# Redesigning an antibody Fv against a bacterial DUF503 domain-containing protein

The target was a bacterial DUF503 domain-containing protein: MIIGVRTFDLYIPGCRSLKEKRFVVKSLRDKIRSRFNVSVAEVDHHDLWQRVKIAVVVVNTSADYTNGLLDKVLQIVESERRVNIIEIQTELL

The starting Fv, its heavy chain (HC) and light chain (LC) each numbered sequentially: VH: EVQLEESGGGLVTPGGSLRLSCAASGYTLSNHHMSWVRQTPEKRLEWVAFIRPLSSRTSYPDTVKGRFTISRDDAKNTLYLQMSSLQSEDTAMYYCTRINIILKDYWGRGTTLTVSS VL: QAVVTQESALTTSPGETVTLTCRSSTGAITDRDHANWVQEKPDHLFTGLIGATRNRLAGVPVRFSGSLIGGKAALTITGAQTEDEAIYFCALYSGPRWVFGGGTKLTVL

Predicted structure:
């Protein structure tokens, strides 16, 4: 059993409220979940308007498939023009 | 303590090739955007290469595109800049950098490239 | 492509407040340009000061602040000190591109 976890520490330029942040985060989460069978959660920076950390979690039997799927998720995050990636961490458990 | 240390600079004739290395300690290179920035003899700073976290996605300004390649060896925690078709205008001090809009910036000490006949 | 313009030189005195500016040829600088400020001291010592317009980076003295003023990015040094004599570069980020200004030489007399 392989559990793939990738965290994305993101900056949201020009975001001026928690409500506006939630809209951006929901949109990004929905894009990811529409393409892949993964869990997506906001895991840090809940009080900050321009910062969010999201975690993407997938369970599989193959490390190669897990890494490939997480790389496709990374491409979605990189394509989201409303956010900038500050830091990424990856763990396979 | 984070340290970035560049090496591999030297004197090259026009048209030559050289590879710069940047050894990192105190943090994991692949978790961050990494860049090479050069300072010309005229003291101007120029971005010359960019690599995204965890990927082979790279970007270059038009002035070096096709001649310079940034890469990363995750096992050695080392960043590279492969340079070819070197011109006199490539003469500069080259810095390995983690320039971030939020997190602390890290700059290496620099390594000098001189392109001269 | 954007051209980033800074004052070439400024002179101040210890204890004075001085403001350096950064202008883009493509229009007003906004928070989406992620203006950064970097200090260069002799022997190629580079220190990041400000990120994302106004975020003071870790270890940077509180006398340094970043802002947007009249469509320009600004670095303000409140109560300048003699050790602040340096070259200050503005940089704009539009991932993956960094565009540096020409630098402002600050003299503190």

All structures, and all effects on binding, were computed rather than measured.

## Round 1: HC 100

The first change was N to D at HC position 100, in CDR-H3, where the asparagine hydrogen-bonded to the backbone of target I86. Were the binder to take on this change, the predicted result would be a loss of binding. The variant could not be placed reliably on the target. Aspartate keeps asparagine's shape but cannot donate a hydrogen bond, which suggested that the amide mattered.

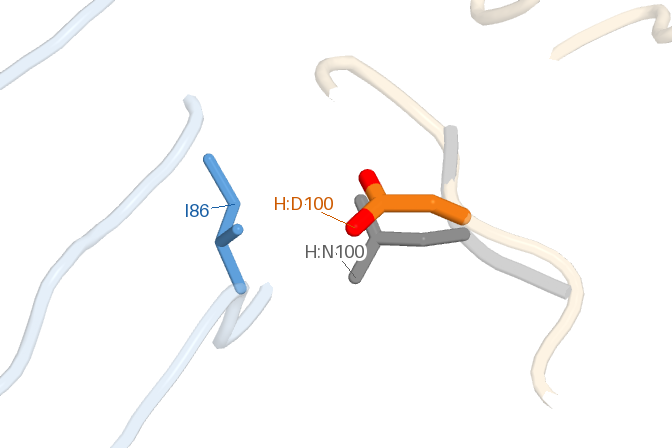
HC N100D near target I86, with the old side chain gray, the new one orange and the target blue. The close-ups each come from a single predicted structure, whose polar contacts are dashed; the text follows the consensus of the predictions, so the two can differ.

## Round 2: HC 54

L was changed to Y at HC position 54, a CDR-H2 residue resting against target R6 and I88. The variant's predicted affinity was maintained, and leucine stayed. Tyrosine kept those contacts and reached target T90, so the site apparently had room for a ring without rewarding it.

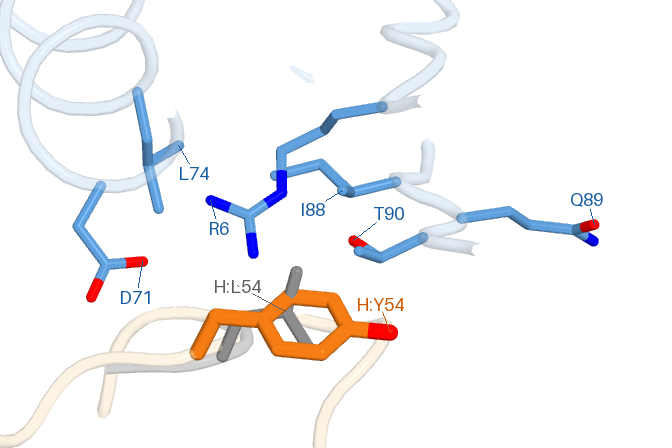
HC L54Y with target R6, I88 and T90.

## Round 3: HC 101

I became L at HC position 101, in CDR-H3, where it lay against target Y11. The change was judged neutral for modelled binding and was set aside. Leucine touched target Y11 and N84, while LC R32 lost contact with target P13, perhaps an even trade.

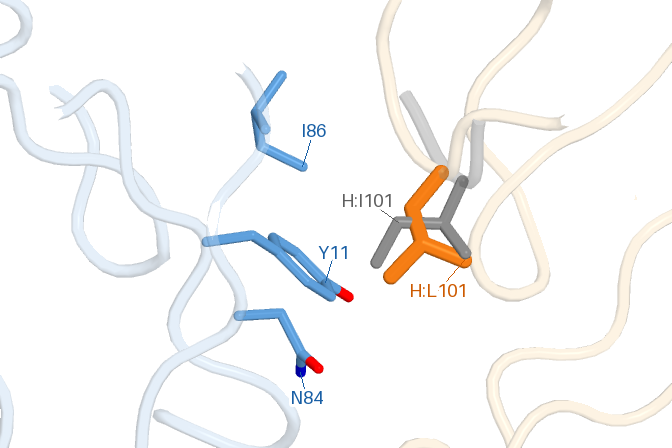
HC I101L with target Y11, N84 and I86.

## Round 4: HC 57, HC 100 and LC 93

This round combined R to S at HC position 57, N to Y at HC position 100, and Y to N at LC position 93. The old residues had, respectively, formed a salt bridge with target E78, bonded to the target I86 backbone and grazed target N84. What the changes produced was weaker predicted binding, and they were dropped. No dependable complex emerged. Losing the HC N100 amide may have sufficed, as in round 1, but no change was isolated.

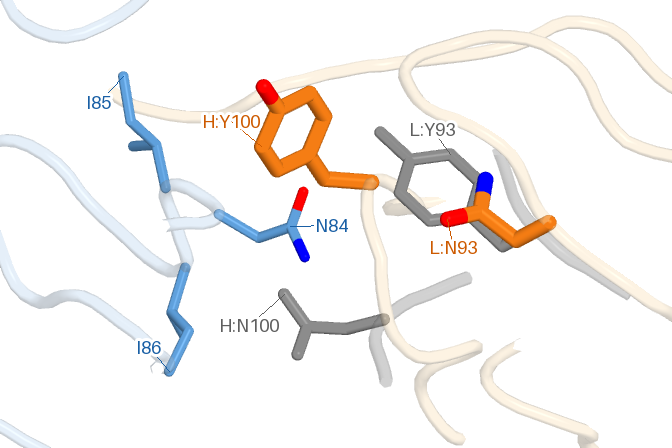
HC N100Y and LC Y93N laid onto the earlier design's pose, near target N84, I85 and I86.

## Round 5: HC 52

R was changed to G at HC position 52, where the CDR-H2 arginine leaned on E78 in a target helix. This made predicted binding much stronger, and the variant became the best design so far.

Glycine itself scarcely reached E78, but its neighbors found new partners. HC L54 left target R6 and met L74, while HC S56 contacted target L74 and formed a backbone hydrogen bond with Q75. Removing a bulky side chain, and freeing the backbone, probably let the loop settle against the helix.

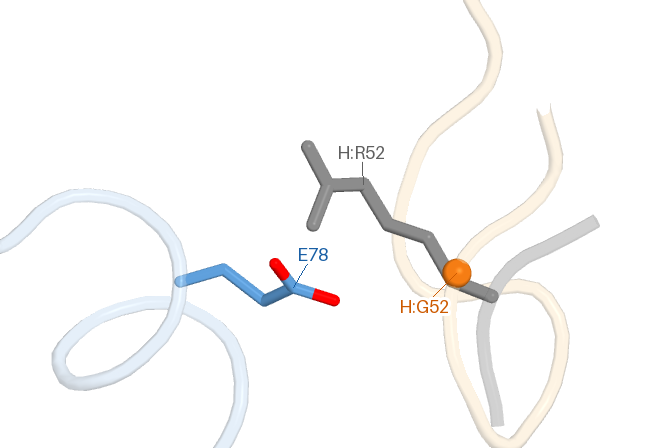
HC R52G beside target E78.

## Round 6: HC 53

P became I at HC position 53, which sat against target I88. Carrying this change, the binder was predicted to bind far worse than the best design so far, so proline stayed.

Isoleucine touched more of the target, adding L74, I85 and E87, and HC H33 and L103 also gained contacts. However, HC S56 lost its bond to target Q75, and HC R57 no longer lay along target E78. Proline's rigid ring may have held CDR-H2 in a shape worth more than the added contacts.

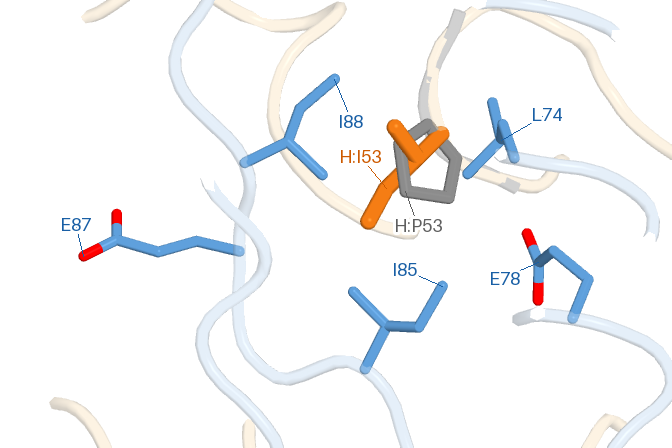
HC P53I with target L74, E78, I85, E87 and I88.

## Round 7: HC 57, HC 100 and LC 52

The changes were R to Y at HC position 57, N to L at HC position 100, and A to M at LC position 52. The old residues had engaged target E78, the I86 backbone and Y11, respectively. Were the binder to adopt them, the expected result would be a large loss of binding, so none was kept. The binding mode became uncertain. Leucine's side chain cannot hydrogen-bond, but the other changes could also have contributed.

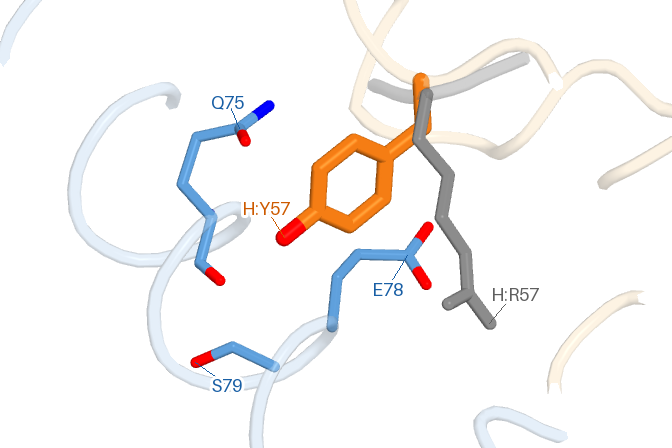
HC R57Y laid onto the earlier design's pose, near target Q75, E78 and S79.

## Round 8: HC 52, HC 53 and LC 52

G became N at HC position 52, P became K at HC position 53, and A became V at LC position 52. Glycine had skimmed target E78, proline had met I88, and alanine had met Y11. The variant's computed affinity decreased sharply, and it was discarded. It had no well-defined position on the target. Replacing both glycine and proline plausibly reshaped CDR-H2, although the LC change could not be excluded.

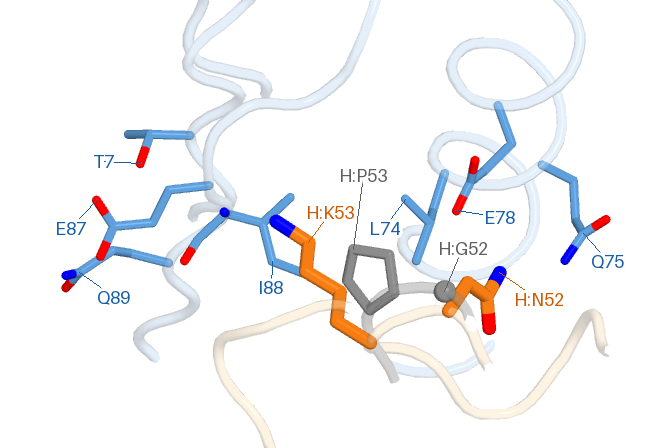
HC G52N and P53K laid onto the earlier design's pose, near target L74, E78 and I88.

## Round 9: HC 31

N was changed to D at HC position 31, in CDR-H1, which lay against target I88 and shared a backbone-to-backbone hydrogen bond with it. The change proved a heavy loser for predicted binding and was rejected. Aspartate kept both interactions, though HC S56 lost its bond to target Q75. The local contacts did not explain so large a drop; repulsion from nearby target E87 was one possibility.

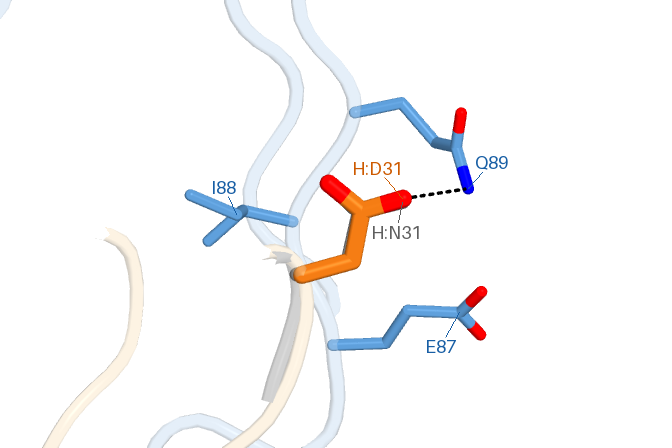
HC N31D with target E87, I88 and Q89.

## Round 10: HC 57

R became Q at HC position 57, where arginine lay along target E78 and formed a salt bridge with it. What this produced was essentially unaltered binding in the model, and arginine was retained. Glutamine still lay against E78 and hydrogen-bonded to it, suggesting that a long, neutral donor could stand in for the charge.

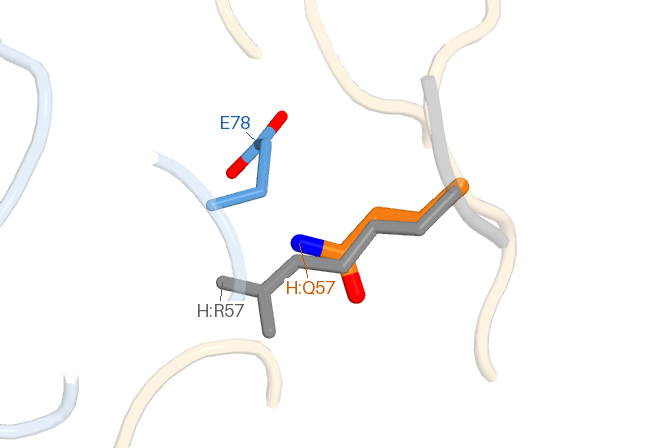
HC R57Q beside target E78.

## Round 11: HC 31

N was changed to M at HC position 31, the residue backbone-bonded to target I88 and nestled against it. This made predicted binding weaker, so asparagine stayed. Methionine preserved the backbone bond but rested on target E87 and Q89 instead of I88. Together with round 9, this suggested a preference for a compact, uncharged polar side chain.

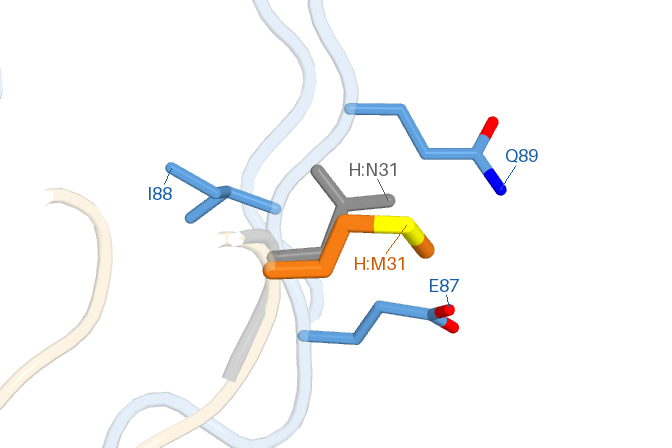
HC N31M with target E87, I88 and Q89.

## Round 12: LC 93

Y became F at LC position 93, a CDR-L3 residue that only brushed target N84. Carrying this change, the binder was expected to bind like the best design so far, which remained in place. Phenylalanine brushed N84 just as lightly, so the hydroxyl seemed dispensable.

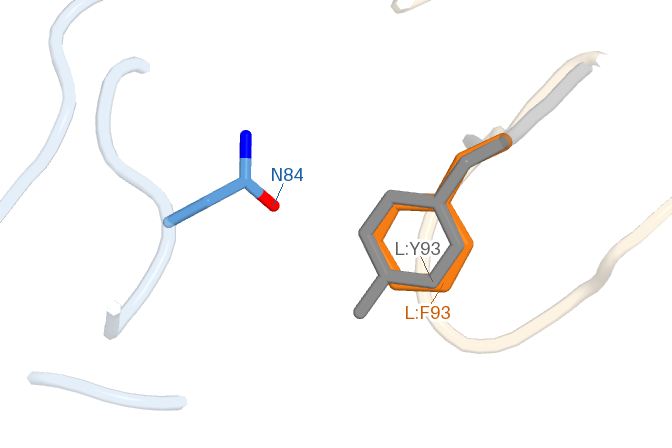
LC Y93F near target N84.

## Round 13: HC 30, HC 53 and HC 100

The HC changes were S to D at position 30, P to I at position 53, and N to L at position 100. Serine had grazed target I88, proline had rested on it, and asparagine had bonded to the I86 backbone. Were the binder to take these on, the modelled result would be a large loss of binding, and they were abandoned. No trustworthy complex was found. The proline change had already been damaging alone, and the HC 100 amide was gone again, so little could be inferred about position 30.

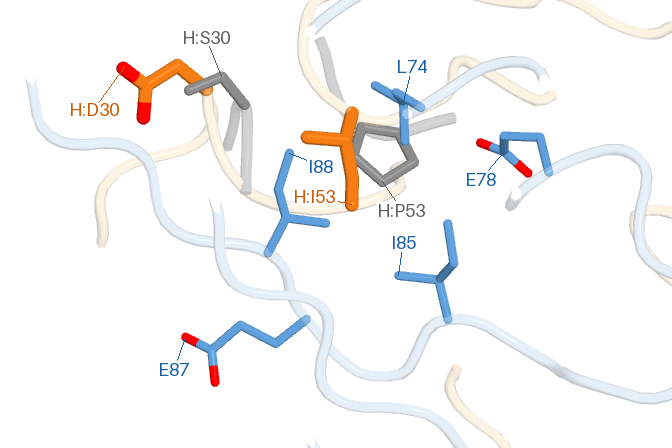
HC S30D and P53I laid onto the earlier design's pose, near target L74, E87 and I88.

## Round 14: HC 101, HC 102 and LC 34

I became L at HC position 101, I became V at HC position 102, and H became N at LC position 34. All had touched target Y11. HC I102 had also met target I86, while LC H34 had met P13 and hydrogen-bonded to N84. The variant's predicted affinity increased, and all three changes were carried forward.

Leucine now lay against target N84, valine kept Y11 and I86, and asparagine only skimmed the histidine's former partners. HC L103 gained contact with target E87. Smaller side chains may have let CDR-H3 seat better, but credit could not be assigned; the leucine alone had been neutral in an earlier design.

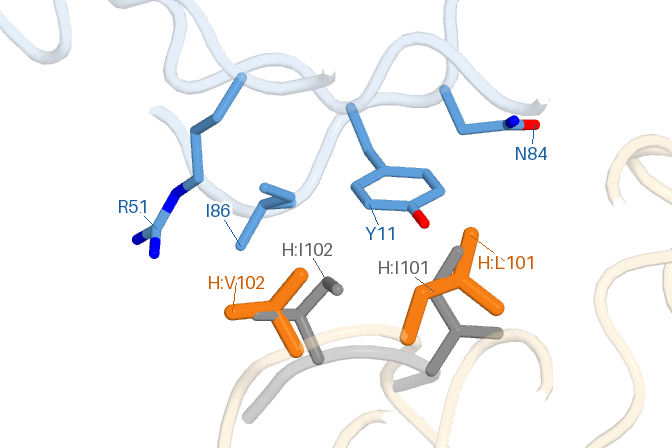
HC I101L and I102V with target Y11, R51, N84 and I86.

## Round 15: HC 33, LC 93 and LC 95

H became N at HC position 33, Y became F at LC position 93, and G became D at LC position 95. By this stage the histidine made only glancing contact with target I85, as did both LC residues with target N84. The combination was a winner for predicted binding and became the best design so far.

HC N33 hydrogen-bonded to the target I85 backbone, and LC D95 to target N84, while LC F93 remained peripheral. HC S56 lost its bond to target Q75 and its close fit against E78. The new hydrogen bonds likely outweighed those losses, although neither was tested separately.

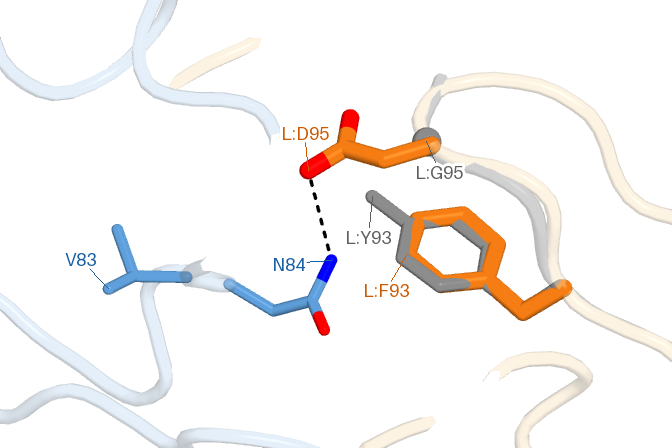
LC Y93F and G95D with target V83 and N84.

## Round 16: LC 55

N was changed to G at LC position 55, a CDR-L2 residue just within reach of target Y11. This produced no appreciable difference in predicted binding, and asparagine was kept. Glycine made no lasting contact with the target, suggesting that the position contributed little.

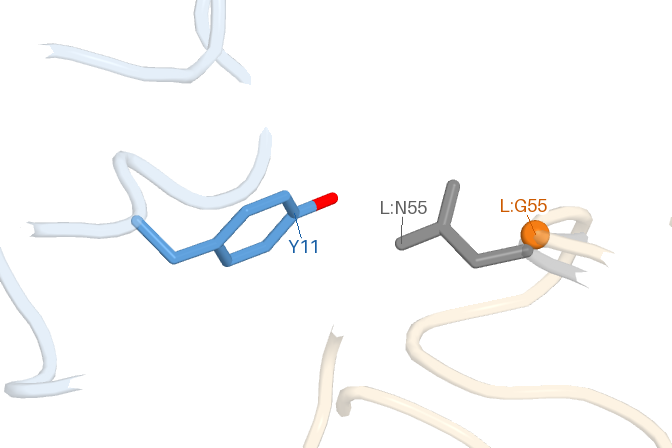
LC N55G near target Y11.

## The final design and the target's preferences

The best design overall came from round 15, with a confidently modelled interface and far better predicted binding than the start. It carried HC H33N, R52G, I101L and I102V, and LC H34N, Y93F and G95D.

Its sequence was: VH: EVQLEESGGGLVTPGGSLRLSCAASGYTLSNHNMSWVRQTPEKRLEWVAFIGPLSSRTSYPDTVKGRFTISRDDAKNTLYLQMSSLQSEDTAMYYCTRINLVLKDYWGRGTTLTVSS VL: QAVVTQESALTTSPGETVTLTCRSSTGAITDRDNANWVQEKPDHLFTGLIGATRNRLAGVPVRFSGSLIGGKAALTITGAQTEDEAIYFCALFSDPRWVFGGGTKLTVL

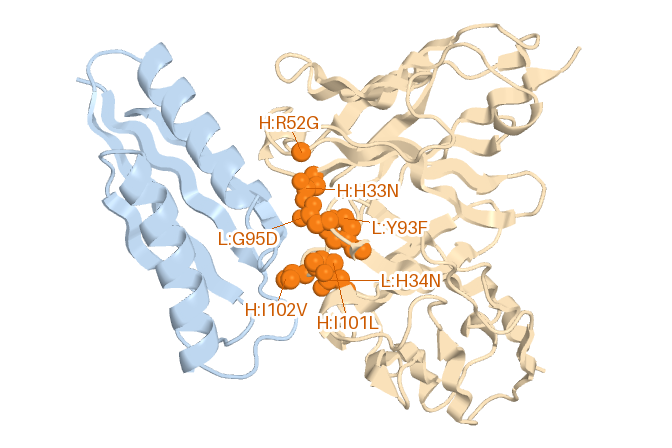
The final complex, with the target pale blue, the binder pale orange and the changed side chains as orange spheres.

The predictions favored a binder that hydrogen-bonded along the target strand from N84 to I88. HC N33 and N100 engaged the backbone of I85 and I86, HC N31 paired with I88, and LC N34 and D95 bonded to N84. Aliphatic residues at HC 101 to 103 covered that strand and, with LC A52, target Y11.

At the target helix, the models favored glycine at HC 52, proline at HC 53, a hydrophobic residue at HC 54 against L74 and I88, and arginine or glutamine at HC 57 facing E78. They disfavored replacing HC N100 or P53, and placing an acidic or long hydrophobic side chain at HC 31. Extra contacts alone did not raise predicted affinity, and the largest gain came from removing a side chain.